The target was aspartate carbamoyltransferase from a Gemmatimonadota bacterium, in a sequence that may be one domain of it.

Target sequence: MSITLRNLIAGTALPLTFAVASTASAQTDSSFAALQARGKMAMGVDQYASAHQFDLTPSGGRIALEMKADDSLSVAQIRAHLKLIEHAFQAGDFSTPEFVHLRAMPGTAVMSAKKDLIKYTFADLPRGGEVRITTGDAEALAAIREFIKAQRGDHHAGGHGGVPPN

Starting binder, a 71-residue minibinder: NDRDDRERLLVLLFRFYLAVQRLARGENAEESMRAIRRLFRAIRRYSPDGDLFELLARMARRAIRRARANR

Here is the predicted structure of the unmutated complex.
């Protein structure tokens, strides 16, 4: 049995570090679980059975989403979702990531204002799909890169370019 | 309990999001606006988060603008 020198004698003395760590861990797990639940609602696919990838590219960025295993129904749902994303983002509509993340995503105000200078292109992947984001406009490029970084962080996702996750 | 409240909030937020999408497409605009107003009030009962309500209000206003631009 571990030594249990409780700070109880100091009148406040449960180990505050343990209580704080437990509370912080529960809040963090709850927050990411809530994001995963909204993602499942928006996409129709279990977010723990799929993988997100967010890449920075020289002309913008890339969003990729694939099932971890063969599941033709879920793959079709991913592709349908990404085609809707392609169309919505081209119209400057970022309400889907706003719902999933419960915040205005970095860069989306500029991406919406400059929508006519940005191109979104869907393509199939073996177990899902991708949307490539390209622009020749320097301000739009900076906004796209901020958006991709925020998406990578929030989803705990992989991706090439920019600051790698540690 | 907290789990039941989280699940109810998730469903309300999703319904709000769907209503915003319908409004943006010009689908049943009056009904979609009524749904948005009801859902906004219902969400407020589960969350005192002012930043969330500012987000939801911005989403609705953008949907109104998109509906008008598509006419």
């Amino acid at each position: 049995m571990s030594i249990t020198l409780r700070n109880l004698i100091a009148g406040t003395a449960l180990p505050l570090t343990f209580a704080v760590a437990s509370t912080a861990s529960a809040q963090t797990d709850s927050s990411f679980a809530a994001l995963q639940a909204r993602g499942k609602m928006a996409m129709g696919v279990d977010q723990y059975a799929s993988a997100h990838q967010f890449d920075l590219t020289p002309s913008g960025g890339r969003i990729a989403l694939e099932m971890k295993a063969d599941d033709s129904l879920s793959v079709a749902q991913i592709r349908a979702h990404l085609k809707l994303i392609e169309h919505a983002f081209q119209a400057g509509d970022f309400s889907t990531p706003e719902f999933v993340h419960l915040r205005a995503m970095p860069g989306t105000a500029v991406m919406s204002a400059k929508k006519d200078l940005i191109k979104y292109t869907f393509a199939d992947l073996p177990r899902g799909g991708e949307v490539r984001i390209t622009t020749g406009d320097a301000e739009a490029l900076a906004a796209i890169r901020e958006f991709i970084k925020a998406q990578r962080g929030d989803h705990h996702a992989g991706g090439h370019g920019g600051v790698p996750p540690n | 309990n907290d789990r039941d409240d989280r699940e109810r909030l998730l469903v309300l937020l999703f319904r709000f999001y769907l209503a915003v999408q319908r409004l943006a497409r010009g689908e049943n605009a009056e009904e979609s606006m009524r749904a948005i107003r009801r859902l906004f009030r219902a969400i407020r009962r589960y969350s005192p988060d002012g930043d969330l309500f500012e987000l939801l209000a911005r989403m609705a206003r953008r949907a109104i603008r998109r509906a008008r631009a598509n006419r």

All structures and binding effects described here were calculated, not measured.

The first variant was built on the starting design. Here, as throughout, the best design so far served as the template, for building and for comparison. Two mutations were made in the binder's helix 3, Leu55 to Ile and Arg66 to Ser. Leu55 had packed against target Glu98, Leu102, Arg103 and Ala104, while Arg66 had hydrogen-bonded to the backbone of target Gly92 and lain against Asp93. Together the mutations were predicted to be severely damaging, and the template was kept. The binder shifted on the target, Ile55 held only Leu102, and Ser66 had no lasting contact. The short, uncharged Ser probably could not replace Arg beside an acidic residue, though the two mutations were not separated.

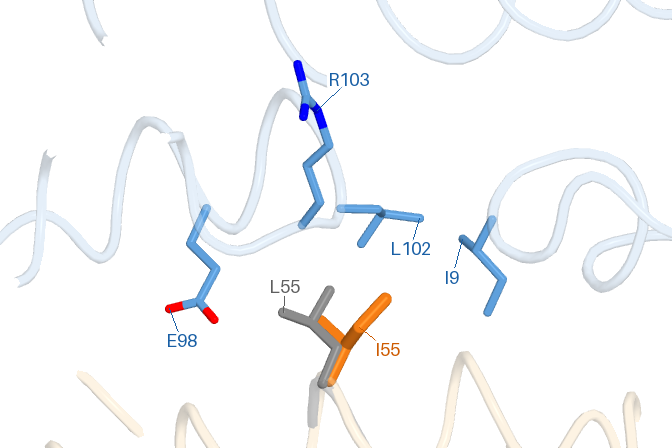
Binder Leu55 to Ile, old side chain gray and new one orange, with target Ile9, Glu98, Leu102 and Arg103 in blue; the old binder is laid onto the new pose. Each close-up shows one of several predicted models, with close polar atoms joined by dashes; only those that persist from model to model count as bonds in the text.

The second variant carried Leu10 to Ile in helix 1 and Arg62 to Phe in helix 3. In the template, Leu10 sat against target Ala37, Arg38 and Met41, and Arg62 formed a salt bridge with Glu98. This pair was predicted to destabilize the complex strongly, so neither mutation was kept. The model gave no reliable placement for the variant, and its new contacts cannot be read. Phe62 carries no charge to pair with Glu98, which may be part of the reason.

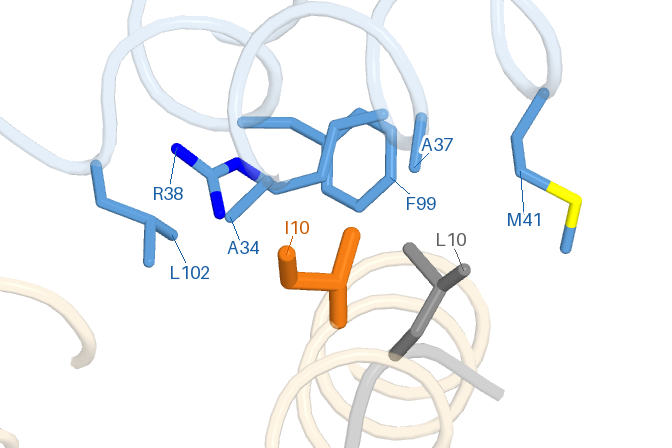
Binder Leu10 to Ile, with target Ala34, Ala37, Arg38, Met41, Phe99 and Leu102; the variant is laid onto the earlier design's pose.

Four mutations came next: Arg6 to Lys, Leu10 to His and Leu13 to Met in helix 1, and Arg62 to Lys in helix 3. Arg6 had no lasting contact with the target. Leu10 lay on target Ala37, Arg38 and Met41, Leu13 on Phe99 and Leu102, and Arg62 was paired with Glu98. A large loss was predicted, and the template stood. Met13 kept both of its neighbors and Lys62 kept the salt bridge. His10 gained a hydrogen bond to target Arg38 and touched Ala34, but gave up Ala37 and Met41. Replacing a nonpolar side chain with a polar one here is a plausible cause, though not an isolated one.

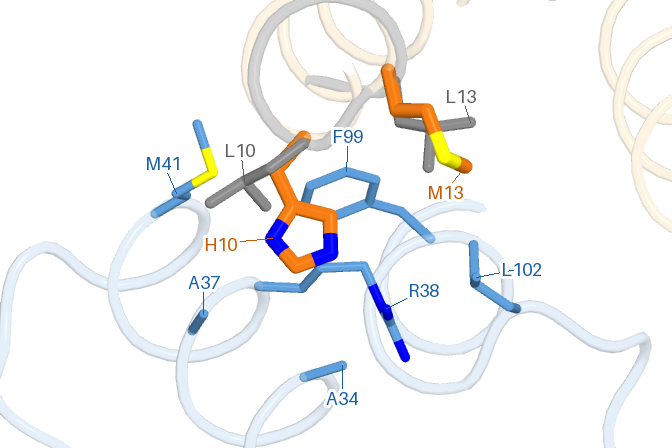
Binder Leu10 to His and Leu13 to Met, with target Ala34, Ala37, Arg38, Met41, Phe99 and Leu102.

The fourth variant combined Phe14 to Tyr in helix 1 with Leu52 to Phe, Leu55 to Phe and Arg66 to Lys in helix 3. Phe14 had packed against target Met41 and Phe99, Leu52 against Leu102, and Leu55 against Glu98, Leu102, Arg103 and Ala104. Arg66 had bonded to the Gly92 backbone and rested on Asp93. The set was predicted to be highly damaging and was dropped. No trustworthy arrangement emerged from the model. Two bulky rings in place of Leu52 and Leu55 may have been too large for the space around Leu102, but the mutations were tested only together.

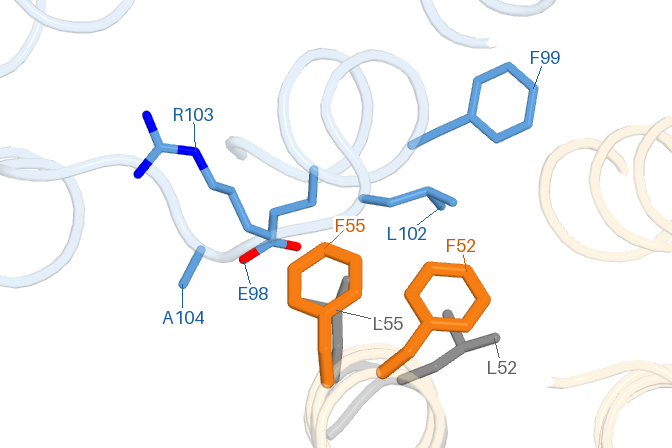
Binder Leu55 to Phe and Leu52 to Phe, with target Glu98, Phe99, Leu102, Arg103 and Ala104; the variant is laid onto the earlier design's pose.

Next, Ala57 to Glu and Arg58 to Ser were introduced in helix 3. Ala57 had no lasting contact with the target, and Arg58 made only a slight one with Ala104. The pair was predicted to be advantageous, by a plain margin, and both mutations were carried into a new template. The binder settled in a shifted position, where Glu57 lightly met target Leu5 and Ile9 and Ser58 met nothing lasting. Such faint contacts do not explain the gain, nor do they show which mutation mattered.

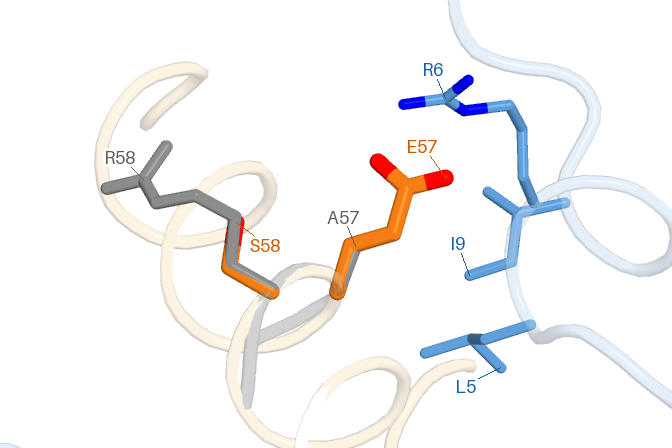
Binder Ala57 to Glu and Arg58 to Ser, with target Leu5, Arg6 and Ile9; the old binder is laid onto the new pose.

On this template, Phe14 to Tyr was tried with Ala67 to Met in helix 3. Phe14 lay against target Met41 and Phe99, whereas Ala67 had no lasting contact. The variant was predicted to be tolerated, with essentially no change, and the template was retained. Tyr14 kept both neighbors and Met67 remained without a partner. The hydrogen bond from Arg66 to the Gly92 backbone disappeared. Tyr probably served as well as Phe because it preserves the aromatic ring.

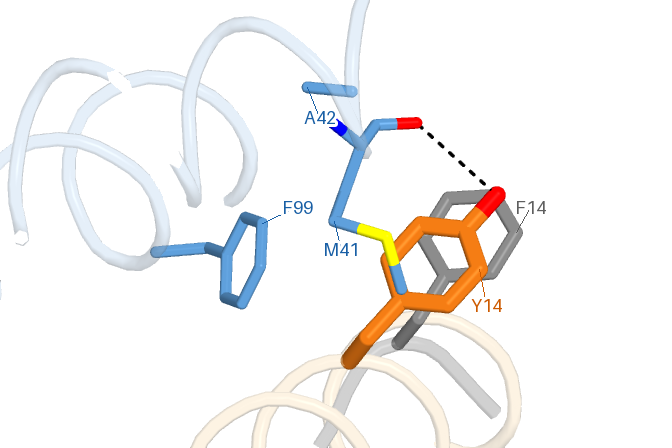
Binder Phe14 to Tyr, with target Met41, Ala42 and Phe99.

The seventh variant held Phe14 to Leu, Arg37 to Tyr in helix 2, Pro48 to Leu in a loop, and Arg66 to Asn. Phe14 packed against target Met41 and Phe99, Arg37 against Leu8, and Pro48 against nothing lasting. Arg66 was hydrogen-bonded to the Gly92 backbone and lay on Asp93. The complex was predicted to be strongly destabilized, and the mutations were discarded. Leu14 and Tyr37 kept their partners, and Leu48 gained light contact with Phe18 and Ser22 of the target. Asn66, however, only grazed Ala91, Gly92 and Asp93. The binder moved, with Leu10 losing Ala37 and Leu52 losing Leu102. Asn lacks the charge that suits Asp93, a possible contributor among four mutations.

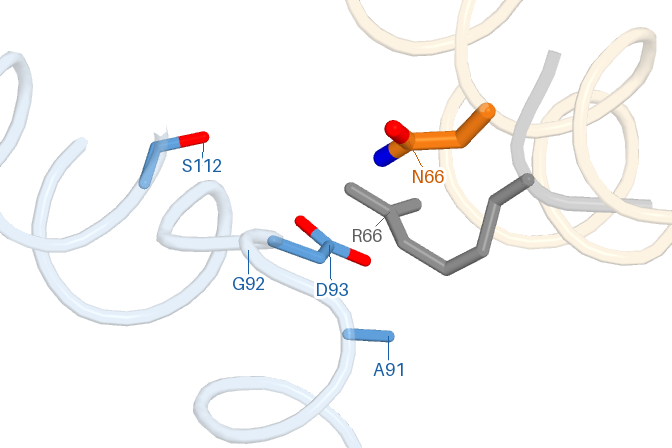
Binder Arg66 to Asn, with target Ala91, Gly92, Asp93 and Ser112.

Two positions without lasting target contact were changed next, Ile36 to Glu in helix 2 and Pro48 to Gln in the loop. Despite that, the result was predicted to be severely damaging, and the template did not change. The model could not place the variant dependably. The template's contacts offer no explanation, since neither original residue took a steady part in the interface.

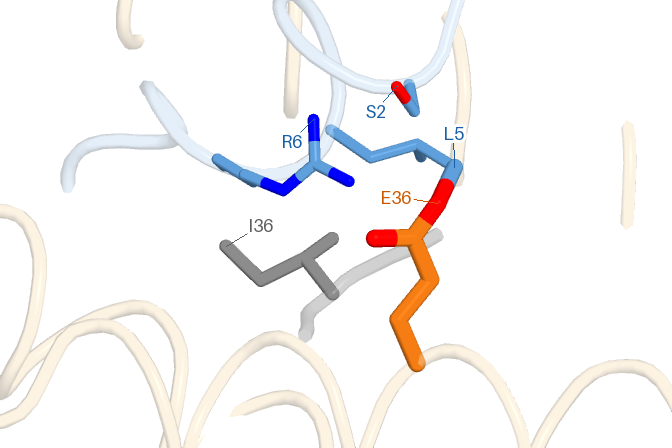
Binder Ile36 to Glu, with target Ser2, Leu5 and Arg6.

The ninth variant altered helix 1 twice, with Leu10 to Val and Tyr17 to Gln. Leu10 covered target Ala37, Arg38 and Met41. Tyr17 packed against Ser95, Thr96 and Phe99 and hydrogen-bonded to Thr96. A large destabilization was predicted, and the template was kept. No dependable position was found for the variant. Gln17 has no aromatic ring to set against Phe99, which may have hurt, although Val10 could share the blame.

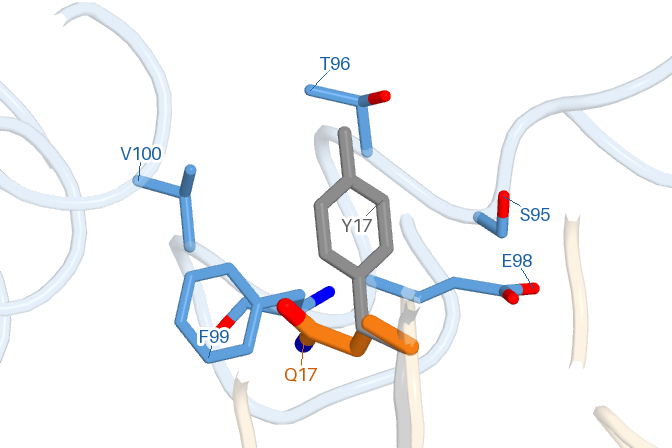
Binder Tyr17 to Gln, with target Ser95, Thr96, Glu98, Phe99 and Val100; the variant is laid onto the earlier design's pose.

Another set joined Phe14 to Trp in helix 1, Phe40 to Gln in helix 2, and Leu55 to Ile and Arg68 to Glu in helix 3. Phe14 touched target Met41 and Phe99, and Leu55 touched Glu98, Leu102 and Arg103. Phe40 and Arg68 had no lasting contacts. The combination was predicted to be very damaging and went no further. Trp14 kept its partners and added Ala42, but Ile55 lost Glu98. The binder also shifted, costing Leu13 its contact with Phe99 and Met59 its contact with Ser95. The larger Trp ring may have pushed the helix out of place, though the other mutations could have done so too.

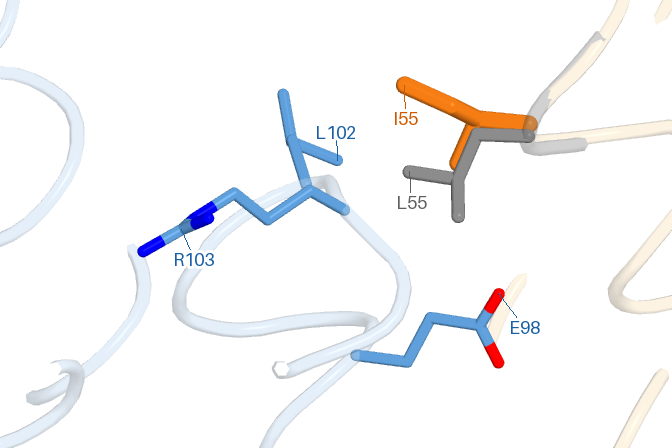
Binder Leu55 to Ile, with target Glu98, Leu102 and Arg103; the old binder is laid onto the new pose.

Leu13 to Trp was then paired with Ile64 to Val in helix 3. Leu13 packed against target Phe99 and Leu102, and Ile64 lightly touched Thr4 and Leu5. The pair was predicted to destabilize the complex by a wide margin, leaving the template as it was. Trp13 held both neighbors and even gained a hydrogen bond to the backbone of Phe99, while Val64 lost its slight contacts. In the shifted binder, Leu10 no longer met Ala37, nor Leu52 Leu102. The bulk of Trp probably displaced the neighboring leucines, at a cost the added bond did not repay.

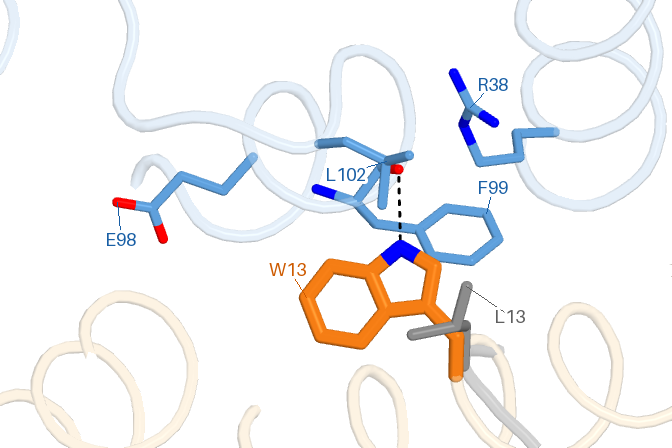
Binder Leu13 to Trp, with target Arg38, Glu98, Phe99 and Leu102.

The twelfth variant contained Leu10 to Val and Glu57 to Ile. Leu10 lay against target Ala37, Arg38 and Met41, and Glu57 lightly touched Leu5 and Ile9. A severe loss was predicted, and neither mutation was adopted. Val10 kept Ala37 and Arg38 but not Met41, and Ile57 had no lasting contact. Val is shorter than Leu, which may account for the lost reach to Met41. How much of the damage came from position 57 is unknown.

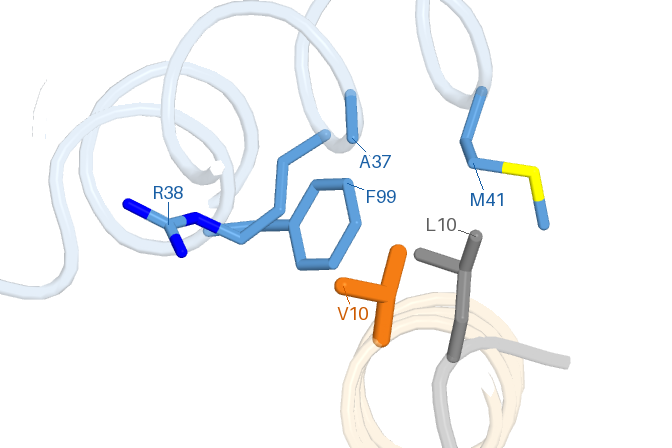
Binder Leu10 to Val, with target Ala37, Arg38, Met41 and Phe99.

Val20 to Ala in helix 1 was combined with Ala60 to Pro in helix 3. Both original residues were marginal, Val20 brushing target Ser95 and Ala60 brushing Leu5. Even so, the variant was predicted to be highly damaging, and the template remained in place. The model no longer produced a reliable complex. Proline generally disrupts a helix, so Pro60 is the likelier cause, but Ala20 was not tested apart from it.

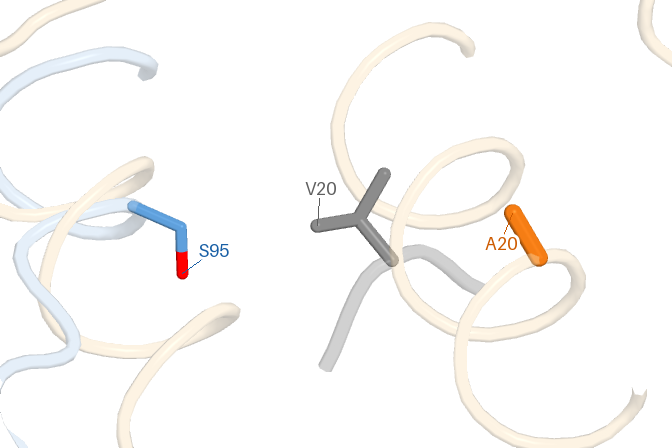
Binder Val20 to Ala, with target Ser95; the variant is laid onto the earlier design's pose.

The fourteenth variant carried Phe14 to Tyr, Arg15 to Glu and Gln21 to Lys in helix 1, with Pro48 to Asp in the loop. Phe14 rested on target Met41 and Phe99, and Gln21 hydrogen-bonded to Thr96. Arg15 and Pro48 had no lasting contacts. The set was predicted to stabilize the complex, a plain improvement, and all four mutations entered the new template. Tyr14 retained its partners, Glu15 and Asp48 still had none, and the binder shifted. Lys21 formed a salt bridge with target Asp93 and a hydrogen bond to Ser95. Opposite charges at Lys21 and Asp93 offer a natural reason, but the gain belongs to the set.

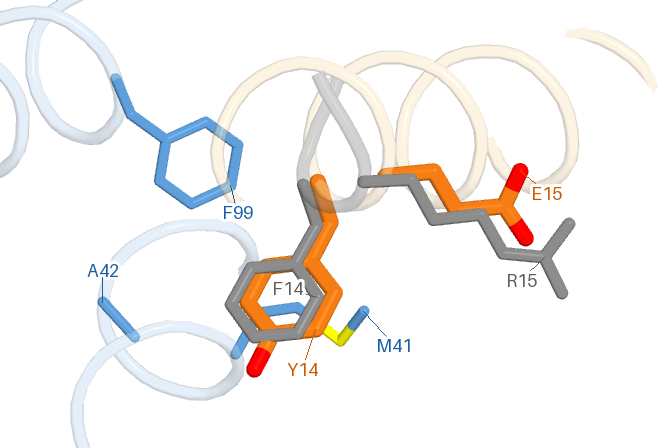
Binder Phe14 to Tyr and Arg15 to Glu, with target Met41, Ala42 and Phe99.

From this template, Leu13 to Ile and Tyr17 to Arg were made in helix 1, and Leu52 to Arg and Leu55 to Ser in helix 3. Leu13 packed against target Phe99 and Leu102, and Tyr17 against Ser95, Thr96 and Phe99, with a hydrogen bond to Thr96. Leu52 met Leu102, and Leu55 met Glu98, Leu102, Arg103 and Ala104. The complex was predicted to be severely destabilized, and the template was unchanged. Its new arrangement could not be trusted. Exchanging so much nonpolar surface for polar or charged groups probably weakened the packing around Leu102.

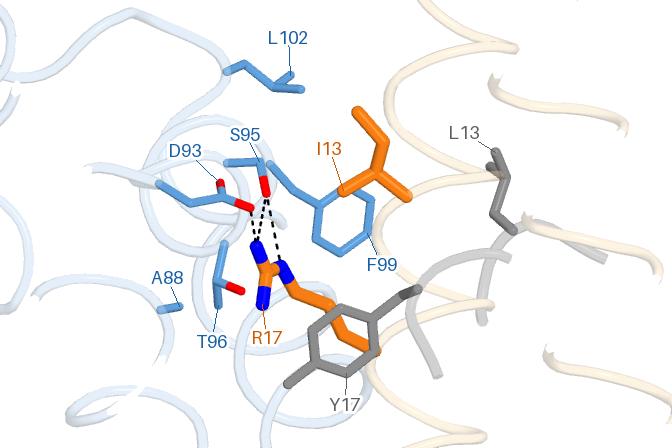
Binder Tyr17 to Arg and Leu13 to Ile, with target Ala88, Asp93, Ser95, Thr96, Phe99 and Leu102.

The next variant joined Leu10 to Ile with Leu55 to Asp, Arg62 to His and Arg66 to Leu. Leu10 lay on target Ala37, Arg38 and Met41, and Leu55 on Glu98, Leu102, Arg103 and Ala104. Arg62 was paired with Glu98, and Arg66, in this template, with Asp93. The four were predicted to be extremely damaging together and were rejected. Again no firm placement resulted. Leu66 cannot form a salt bridge with Asp93, one likely loss among several.

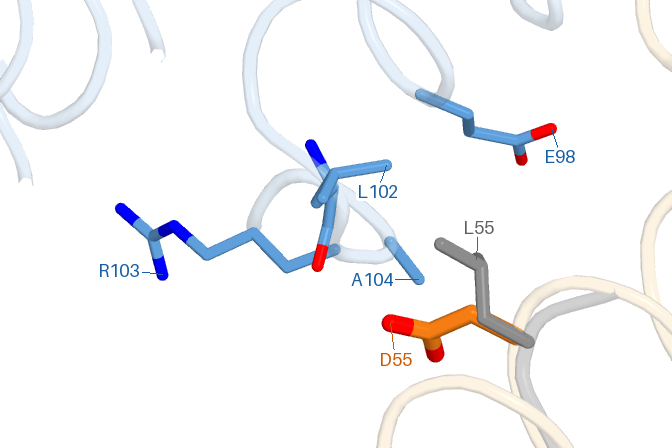
Binder Leu55 to Asp, with target Glu98, Leu102, Arg103 and Ala104; the variant is laid onto the earlier design's pose.

Tyr14 to His and Leu55 to Met followed. Tyr14 packed against target Met41 and Phe99, and Leu55 against Glu98, Leu102, Arg103 and Ala104. This variant was predicted to be damaging, to a plain but not extreme degree, and the template held. His14 kept both partners, while Met55 lost Ala104 as the binder shifted. That lost packing may have contributed, but the contacts do not settle which mutation did the harm.

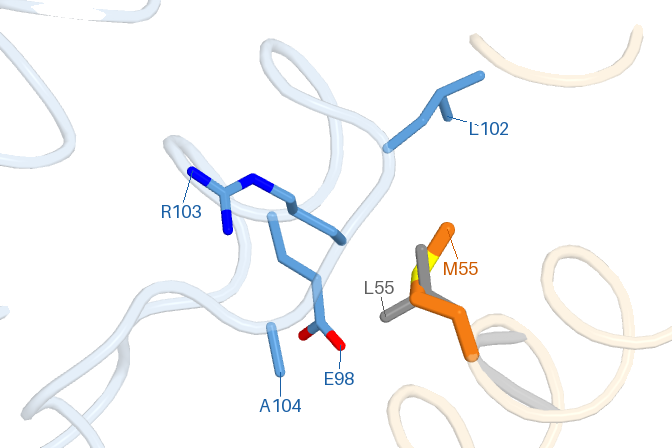
Binder Leu55 to Met, with target Glu98, Leu102, Arg103 and Ala104; the old binder is laid onto the new pose.

Leu13 to Glu, Tyr14 to Ser, Leu55 to Phe and Arg66 to Glu were then combined. Leu13 contacted target Phe99 and Leu102, Tyr14 contacted Met41 and Phe99, Leu55 contacted Glu98, Leu102, Arg103 and Ala104, and Arg66 was paired with Asp93. The variant was predicted to destabilize the complex greatly, and none of it was kept. The model gave no dependable contacts. Glu66 would bring a negative charge toward the negative Asp93, a probable source of repulsion.

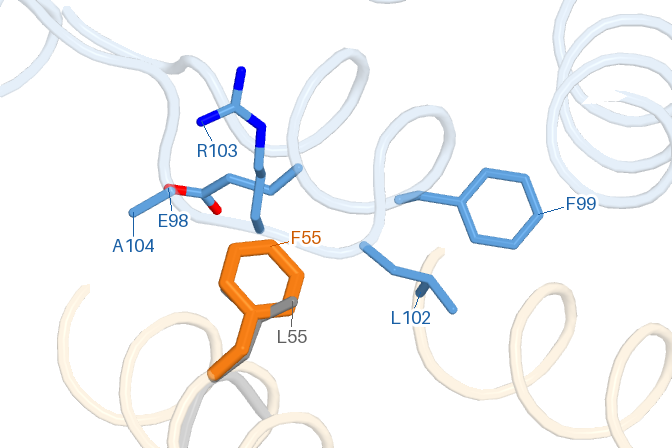
Binder Leu55 to Phe, with target Glu98, Phe99, Leu102, Arg103 and Ala104; the variant is laid onto the earlier design's pose.

The nineteenth variant paired Leu13 to Lys with Leu55 to Trp. Leu13 packed against target Phe99 and Leu102, and Leu55 against Glu98, Leu102, Arg103 and Ala104. Very heavy damage was predicted, and the template survived unaltered. The variant had no reliable placement. A charged Lys is poorly suited to the nonpolar surroundings of Phe99 and Leu102, although the bulky Trp55 may have mattered as much.

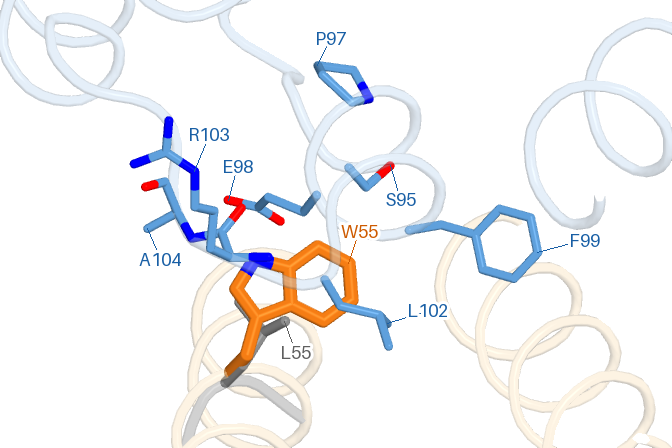
Binder Leu55 to Trp, with target Ser95, Pro97, Glu98, Phe99, Leu102, Arg103 and Ala104; the variant is laid onto the earlier design's pose.

The best design overall was therefore the fourteenth variant. It carried Phe14 to Tyr, Arg15 to Glu, Gln21 to Lys and Pro48 to Asp on top of the earlier Ala57 to Glu and Arg58 to Ser, and was predicted to be far better than the starting design.

Final binder: NDRDDRERLLVLLYEFYLAVKRLARGENAEESMRAIRRLFRAIRRYSDDGDLFELLESMARRAIRRARANR

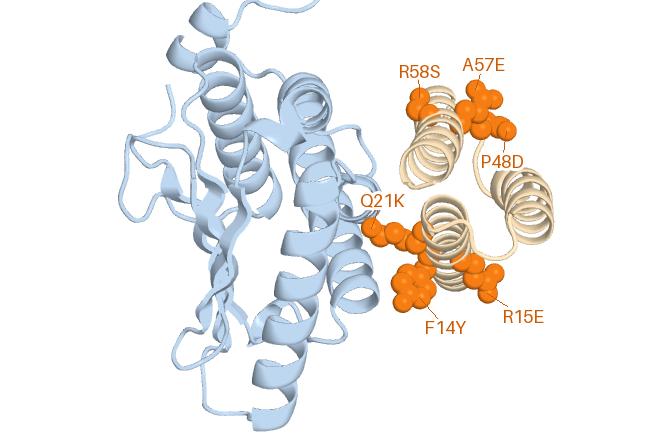
The whole final complex, target pale blue and binder pale orange, with the side chains that differ from the start as orange spheres.

The predictions favored a binder that set two helices against this target, with nonpolar side chains at the center and positive charges toward its acidic residues. In helix 1, Leu was favored at position 10, against target Ala37, Arg38 and Met41, and at position 13, against Phe99 and Leu102. Every replacement at either position appeared in a strongly damaging variant, though always with other mutations. Position 14 favored an aromatic ring, with Phe and Tyr about equal. Tyr17 was best kept for its packing and its hydrogen bond to Thr96, and Lys21 was favored opposite Asp93.

In helix 3, Leu was favored at positions 52 and 55, around Leu102. At 55, branched, larger, polar and acidic side chains all accompanied large losses, and Met a smaller one. Met59, against Ser95 and Glu98, was never varied. Arg was favored at 62 and 66, facing Glu98 and Asp93. Lys62 kept its salt bridge in a variant that still failed, so that substitution remains unresolved.

The predictions advised against polar or charged groups in the leucine positions, oversized rings at 13 and 55, loss of positive charge at 62 and 66, and proline within helix 3. Glu57 and Ser58 were favored as a pair, for reasons the contacts do not reveal. Ile36 also deserves caution, since its change to Glu accompanied a large loss without any lasting target contact being involved. Because most mutations were tested in company, these preferences are best treated as starting points for single-mutation tests.